The target was a hemerythrin domain-containing protein from an Omnitrophica bacterium.

Target sequence: MKRHPALVPLSHHHQNALVLAKKLRAANDQTTLEERRSLAKSVLEFWEGHGRDHFREEEEILLPIWAKYEDPWSAPVEGMLRDHIAIRCMVQTVDAFLAEENAPETKLLNGLGERLDSHIRLEEHEVFEMAQAAIPEKDLRRIQELILSFEE

Starting minibinder sequence: NKKRYEKILEILKRLMNIVMKKKEEYEKNKDKLSLKERDHTESFIIDSAEYLMRILQKINKIFFS

Co-folded model of the target and the binder:
């Protein structure tokens, strides 16, 4: 099914996030301290650039309107929001390592990469598919307007 | 739509409990953290609680406007 224009900006954010997730998942015992520090900086750049606002658009714009039209217990709403908490927590932990002039261990980088990858797939394959099918065209256009205004 | 509203509230309550448990663990162990680590953890707890409250505010506006 074609992605509705209202959700295209959210799917576009996911392209860069998947690139980051792939790099995070690839870290291993041969990844140097300097490479781990560079990955950590990329995580913070992702979060400050688009990640935080992307989560807020889903939380504050998409979900409240979608909830009028979808049973939140039969859709992956709790799973999406739990991912948002977990990812925020891991990003904050990465930030703390950099603030101490340190680098996150490979295990943290891998965990964030795995969580981010599975979260994006949940949204693309389930959340966005279900939301665009359930939400009437009028409200999808409203979502589109609100996301554009939020990003300005 | 009352049932959908109550279902969303239950989800938000479960998520707030996760945040409050993180806060509880932090309070027990904060002496082991640097000042910068404490600041970042406190910011995470506050930001997480605020994001759940912002969702609730938007849900209320949609359901009771």
């Amino acid at each position: 099914m074609k992605r509705h224009p209202a959700l295209v900006p959210l799917s576009h954010h996911h392209q860069n996030a998947l690139v980051l997730a792939k790099k995070l998942r690839a870290a291993n015992d041969q990844t140097t301290l300097e490479e781990r520090r560079s990955l950590a900086k990329s995580v913070l750049e992702f979060w400050e650039g688009h990640g935080r606002d992307h989560f807020r658009e889903e939380e504050e714009i998409l979900l409240p309107i979608w909830a009028k039209y979808e049973d939140p217990w039969s859709a992956p709403v709790e799973g999406m929001l739990r991912d948002h908490i977990a990812i925020r927590c891991m990003v904050q932990t990465v930030d703390a390592f950099l603030a101490e002039e340190n680098a996150p261990e490979t295990k943290l980088l891998n965990g964030l990469g795995e969580r981010l990858d599975s979260h994006i797939r949940l949204e693309e394959h389930e959340v966005f598919e279900m939301a665009q099918a359930a939400i009437p065209e009028k409200d999808l256009r409203r979502i589109q307007e609100l996301i554009l205004s939020f990003e300005e | 739509n009352k049932k959908r509203y109550e279902k969303i509230l239950e989800i938000l309550k479960r998520l707030m409990n996760i945040v409050m448990k993180k806060k509880e663990e932090y309070e027990k162990n904060k002496d082991k953290l640097s000042l910068k680590e404490r600041d970042h953890t406190e910011s995470f707890i506050i930001d997480s609680a605020e994001y759940l409250m912002r969702i609730l505010q938007k849900i209320n506006k949609i359901f009771f406007s």

All structures and changes in binding described here were computational predictions, not measurements.

The E37→Q variant showed better predicted binding and became the reference. Binder E37, in the second helix, had grazed target A96 and E100, whereas glutamine brushed only E100. Removing a negative charge beside that glutamate probably eased repulsion. Elsewhere, binder F44 gained contact with target I85 and binder Y51 with target L81, while binder K36 lost its hydrogen bond to the backbone of target A99.

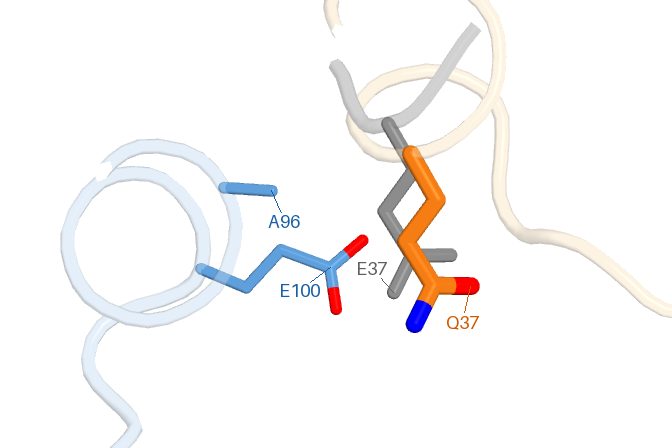
E37→Q near target A96 and E100, with the old side chain gray, the new one orange and target residues blue. Each close-up shows one of several predicted models, with close polar atoms joined by dashes; the text follows the consensus of the predictions, so the two can differ.

K36→Y was expected to leave binding essentially unchanged, and the reference stood. Tyrosine lay against target A99 and E100 just as lysine had, suggesting that this second-helix position did not depend on a positive charge.

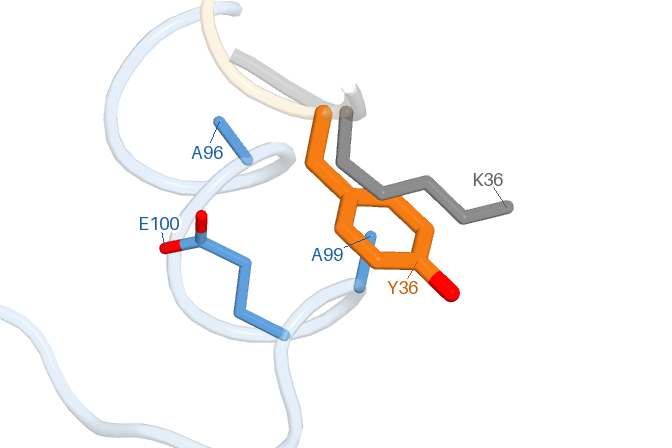
K36→Y with target A96, A99 and E100.

With D47→Y, the modelled hold of the binder on the target loosened. Aspartate and tyrosine alike made only marginal contact with target Q92 from the second helix. The ring added bulk without finding a new partner, but the contacts did not explain the loss.

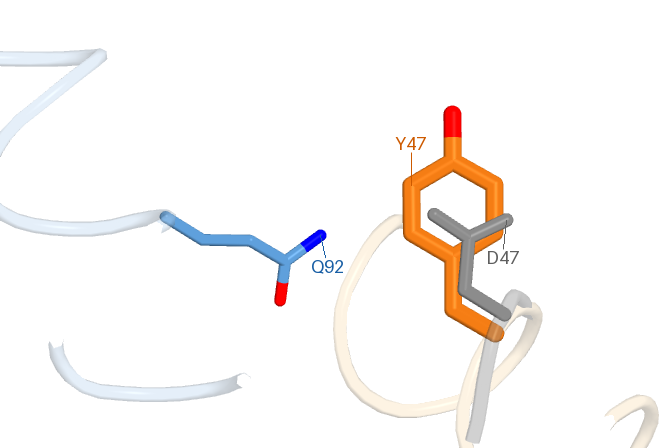
D47→Y beside target Q92.

The computed outcome of K7→E/R54→E/K58→W was a large loss of engagement, and the binder could not be placed reliably. In the reference, binder K7 in the first helix formed a salt bridge with target D71. In the second, R54 formed one with target E60, and K58 rested against target E60 and P64. The changes removed positive charges facing acidic residues and introduced negative ones, a likely source of repulsion, although their individual shares could not be separated.

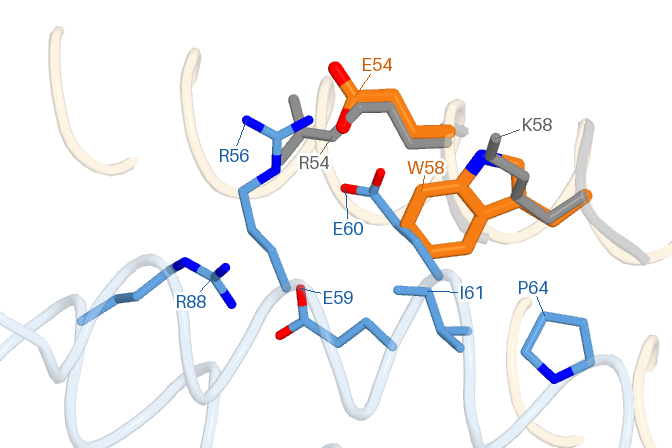
K58→W and R54→E overlaid on the reference pose, with target R56, E59, E60, P64 and R88.

The L15→I variant showed about the same predicted binding and was not retained. Isoleucine kept leucine's contacts from the first helix to target L81, R82 and I85, although binder Y51 and I55 lost touch with target L81. This largely nonpolar patch apparently accepted either branched shape.

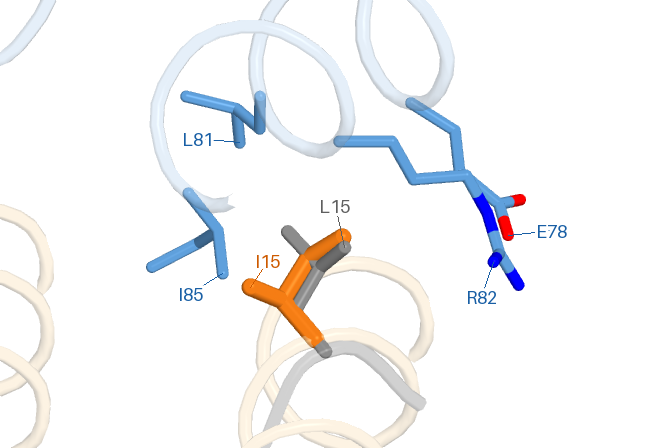
L15→I with target E78, L81, R82 and I85.

I8→E was predicted to weaken binding sharply, leaving no dependable arrangement of the complex. Binder I8, in the first helix, had nestled against target A67 and P72. Neither side chain can compensate a charge, so burying a carboxylate against them was probably costly.

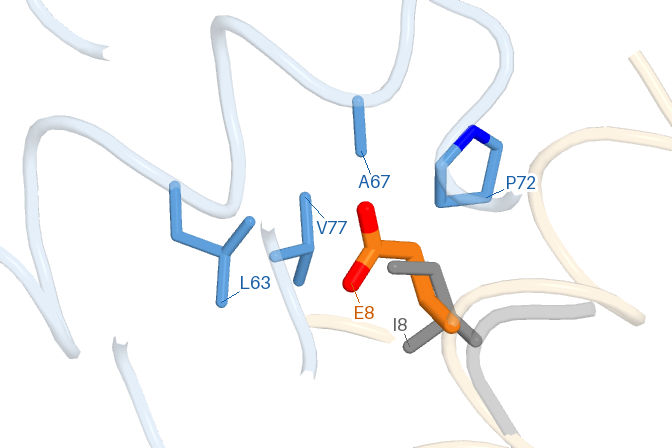
I8→E overlaid on the reference pose, with target L63, A67, P72 and V77.

With Y51→I, the modelled hold on the target was much the same, and the reference was kept. From the second helix, tyrosine had contacted target E59, L81, I85 and R88 and hydrogen-bonded to the L81 backbone. Isoleucine reached only R88. Despite its extensive contacts, the tyrosine seemed to contribute little net benefit.

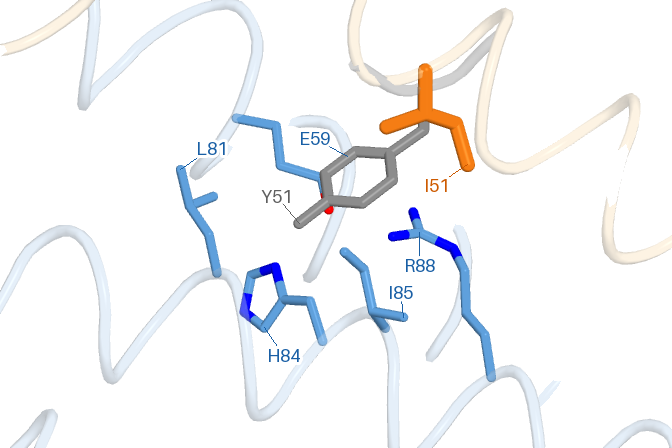
Y51→I with target E59, L81, H84, I85 and R88.

The predicted outcome of F44→Y for engagement of the target was a loss. Tyrosine occupied the same second-helix site against target I85, R88, C89 and Q92, while binder Y51 lost contact with target L81. The added hydroxyl found no hydrogen-bond partner on the target and may have been poorly accommodated in this partly hydrophobic site.

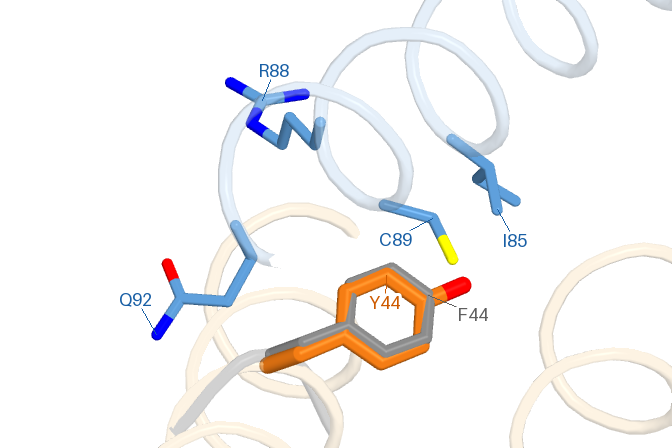
F44→Y with target I85, R88, C89 and Q92.

The K7→E variant showed far poorer predicted binding, with no trustworthy placement. Besides its salt bridge to target D71, the binder lysine had lain along target P72 and W73 and hydrogen-bonded to W73 through its backbone. Charge reversal presumably turned attraction to D71 into repulsion. This change alone was enough to produce a loss like that of K7→E/R54→E/K58→W, leaving the effects of the other changes unresolved.

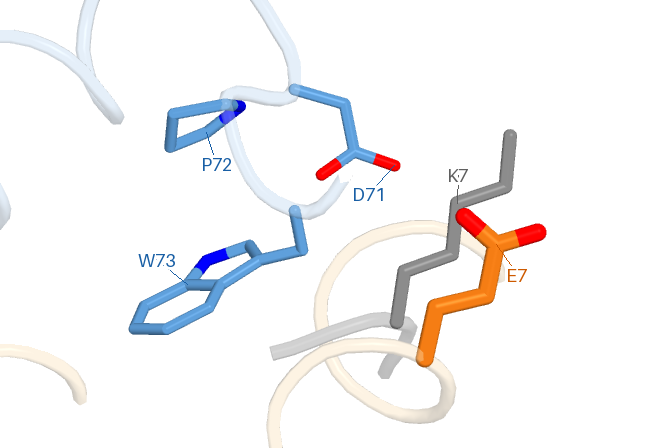
K7→E with target D71, P72 and W73.

I55→K was expected to weaken binding greatly, and the model settled on no convincing complex. Binder I55, in the second helix, had sat against target E59, L63 and L81. Although lysine might have paired with E59, the leucines probably made this spot too hydrophobic for a charge.

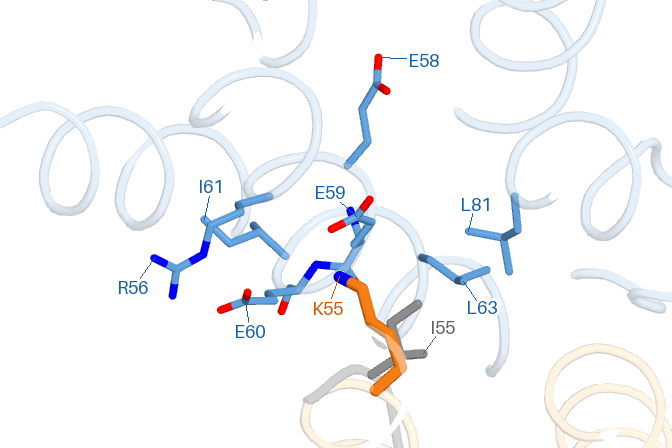
I55→K overlaid on the reference pose, with target E59, E60, L63 and L81.

With I18→D/Y51→V/I55→K, the modelled hold loosened and the binder adopted a different pose. Binder I18 had only grazed target R82 from the first helix, while Y51 and I55 had covered the area around target E59 and L81. None of the replacements maintained contact with the target. I55→K was a plausible cause given its effect alone, though the loss here was smaller and involved another arrangement.

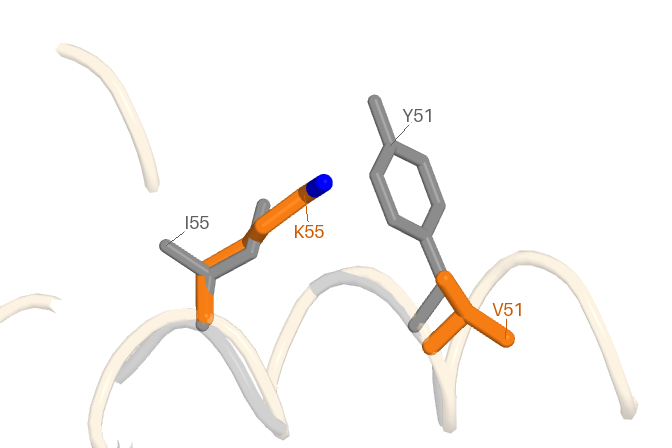
Y51→V and I55→K, with the reference binder overlaid on the variant's pose and no target residue near enough to draw.

The computed outcome of R4→D/K7→R/R14→F was a loss of engagement, again in a different pose. Along the first helix, binder R4 had hydrogen-bonded to the backbone of target K68, while K7 and R14 had formed salt bridges with target D71 and E78, respectively. None of the new residues held a lasting contact. Aspartate and phenylalanine could not reproduce arginine's polar interactions, but the loss could not be assigned to any one change.

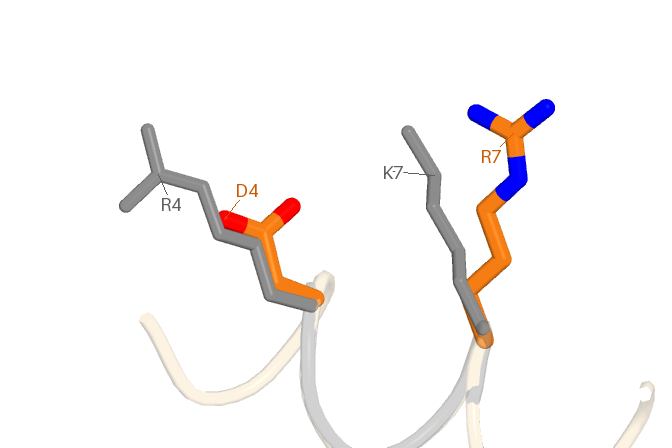
R4→D and K7→R, with the reference binder overlaid on the variant's pose and no target residue near enough to draw.

The D39→E/K58→R/F63→W variant showed better predicted binding and became the reference. All these changes lay in the second helix, where position 39 made no persistent target contact before or after. Binder R58 kept lysine's contacts with target E60 and P64 and added a hydrogen bond to the E60 backbone. Binder W63 kept phenylalanine's contacts with target A67 and K68 and added a hydrogen bond to the backbone of target P64, which an indole can donate and a phenyl ring cannot. These bonds plausibly outweighed binder I62 losing contact with target P64 and K68, although no change was tested alone.

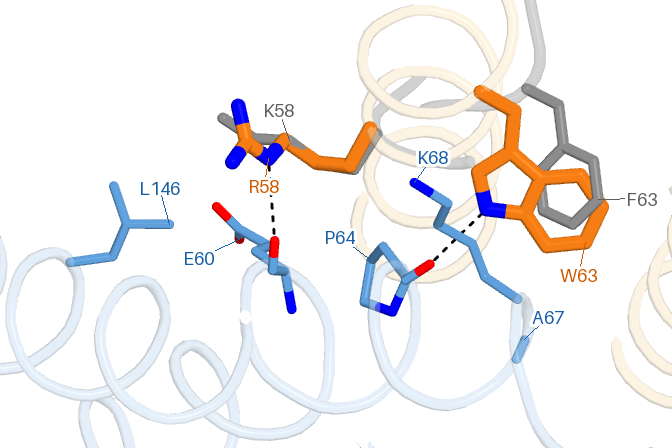
F63→W and K58→R with target E60, P64, A67, K68 and L146.

S34→Q was predicted to weaken binding markedly. Serine, in the loop between the binder helices, had hydrogen-bonded to target E100. Glutamine instead leaned against E100 and bonded through its backbone, and the pose shifted. Binder R14 came near the like-charged target R82, and binder R4 lost its interactions with target K68, Y69 and P72. The longer side chain may have displaced the binder enough to disturb the opposite end of the interface.

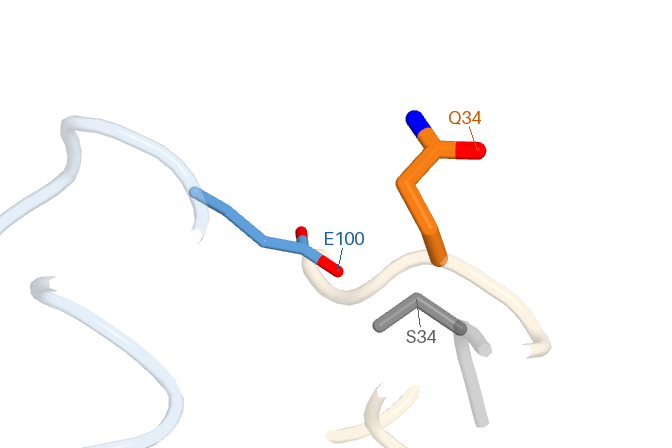
S34→Q beside target E100.

With I11→T/S34→E/F44→L, the modelled hold loosened greatly. Binder I11, in the first helix, had contacted target P72, W73, V77 and E78, but threonine retained only W73. Binder E34 lost serine's bond to target E100 and carried the same charge as that residue. Binder L44 kept target C89 and Q92 but no longer reached I85 or R88. Each change could have contributed, and a new hydrogen bond from binder D47 to target Q92 did not compensate.

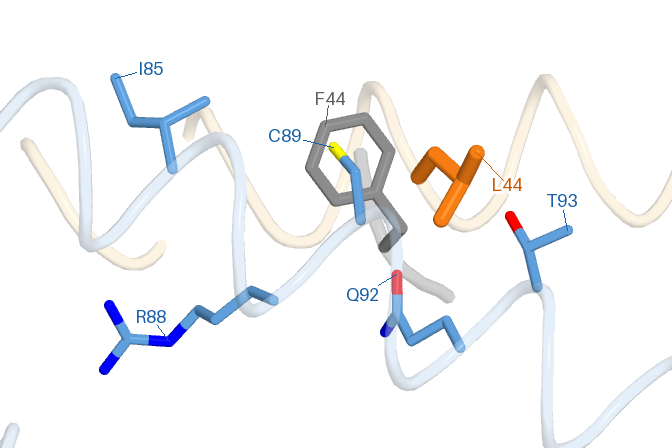
F44→L with target I85, R88, C89, Q92 and T93.

The predicted outcome of R4→L was a large loss of engagement, with no reliable docked position. Binder R4 had stretched across target K68, Y69, E70 and P72 and hydrogen-bonded to the K68 backbone. Leucine lacks that reach, charge and hydrogen-bond donor, and so probably could not anchor the start of the first helix.

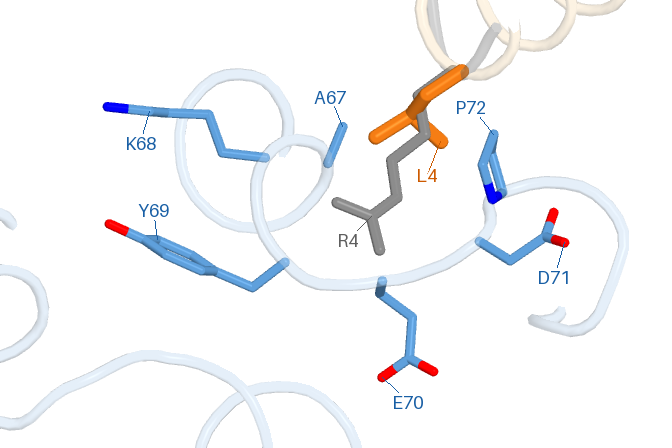
R4→L overlaid on the reference pose, with target K68, Y69, E70, D71 and P72.

The L15→G variant showed far poorer predicted binding, and its placement was uncertain. Glycine removed the side chain that had covered target L81, R82 and I85, and may also have destabilized the first helix. Since isoleucine had been tolerated, the position appeared to need hydrophobic bulk rather than leucine specifically.

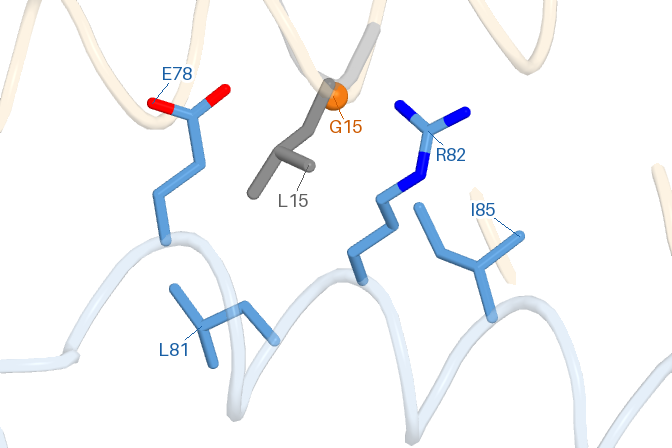
L15→G overlaid on the reference pose, with target E78, L81, R82 and I85.

Y51→N was expected to leave binding about the same, so the reference remained. Asparagine touched only target R88, giving up tyrosine's contacts with target E59, L81, H84 and I85 and its bond to the L81 backbone. A polar replacement thus behaved like the nonpolar isoleucine, further suggesting that the ring was dispensable.

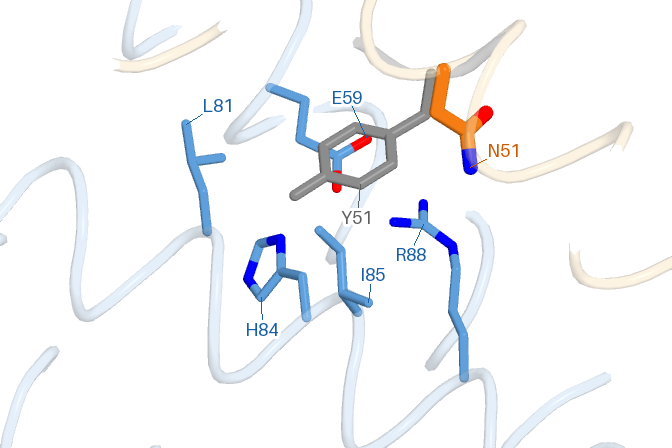
Y51→N with target E59, L81, H84, I85 and R88.

With I8→L/I18→V/K36→R, the modelled hold on the target loosened. Binder L8 still met target A67 and P72, and V18 still skimmed target R82. Binder R36 remained against target E100 and replaced lysine's packing on target A99 with a hydrogen bond to its backbone. Elsewhere, binder Y51 lost target H84 and binder I55 lost target L63. These modest differences did not clearly explain the result.

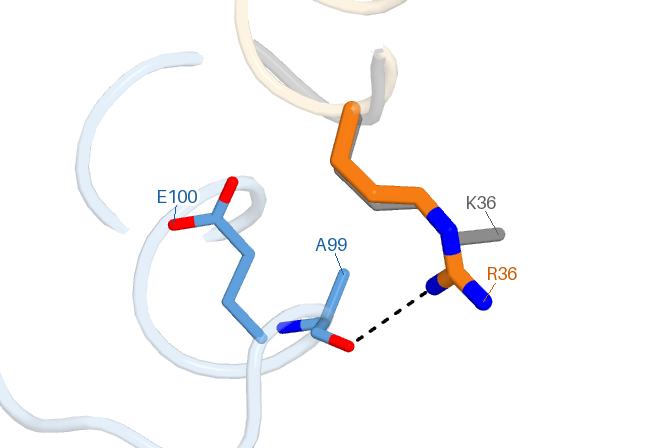
K36→R with target A99 and E100.

The best design therefore carried E37→Q/D39→E/K58→R/F63→W. Its interface was modelled with confidence, and it was predicted to bind better than the starting minibinder.

Final sequence: NKKRYEKILEILKRLMNIVMKKKEEYEKNKDKLSLKQREHTESFIIDSAEYLMRILQRINKIWFS

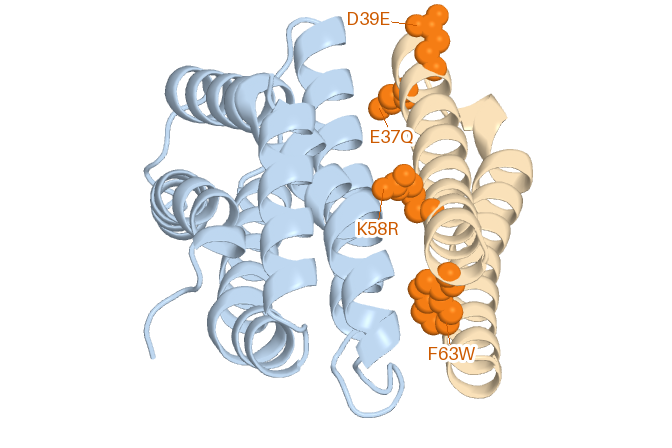
The final complex, with the target pale blue, the binder pale orange and side chains differing from the start shown as orange spheres.

Overall, the predictions favored hydrophobic side chains along the middle of the interface: isoleucine at binder position 8 against target A67 and P72, leucine or isoleucine at 15 against target L81 and I85, isoleucine at 55 against target L63 and L81, and phenylalanine at 44 beside target I85 and C89. Around these, they favored long, basic side chains at binder positions 4 and 7, facing the target stretch from K68 to W73, and a small serine at 34 bonded to target E100, with neutral glutamine nearby at 37. Binder R58 and W63, which bonded to the target backbone, were supported only jointly with E39. Binder I11, R14 and R54 also contacted the target but were never changed alone, while positions 36 and 51 tolerated quite different side chains. The predictions argued against a charge at binder position 8 or 55, an acid at 7, leucine at 4, glycine at 15, a longer side chain at 34, and tyrosine at 44 or 47.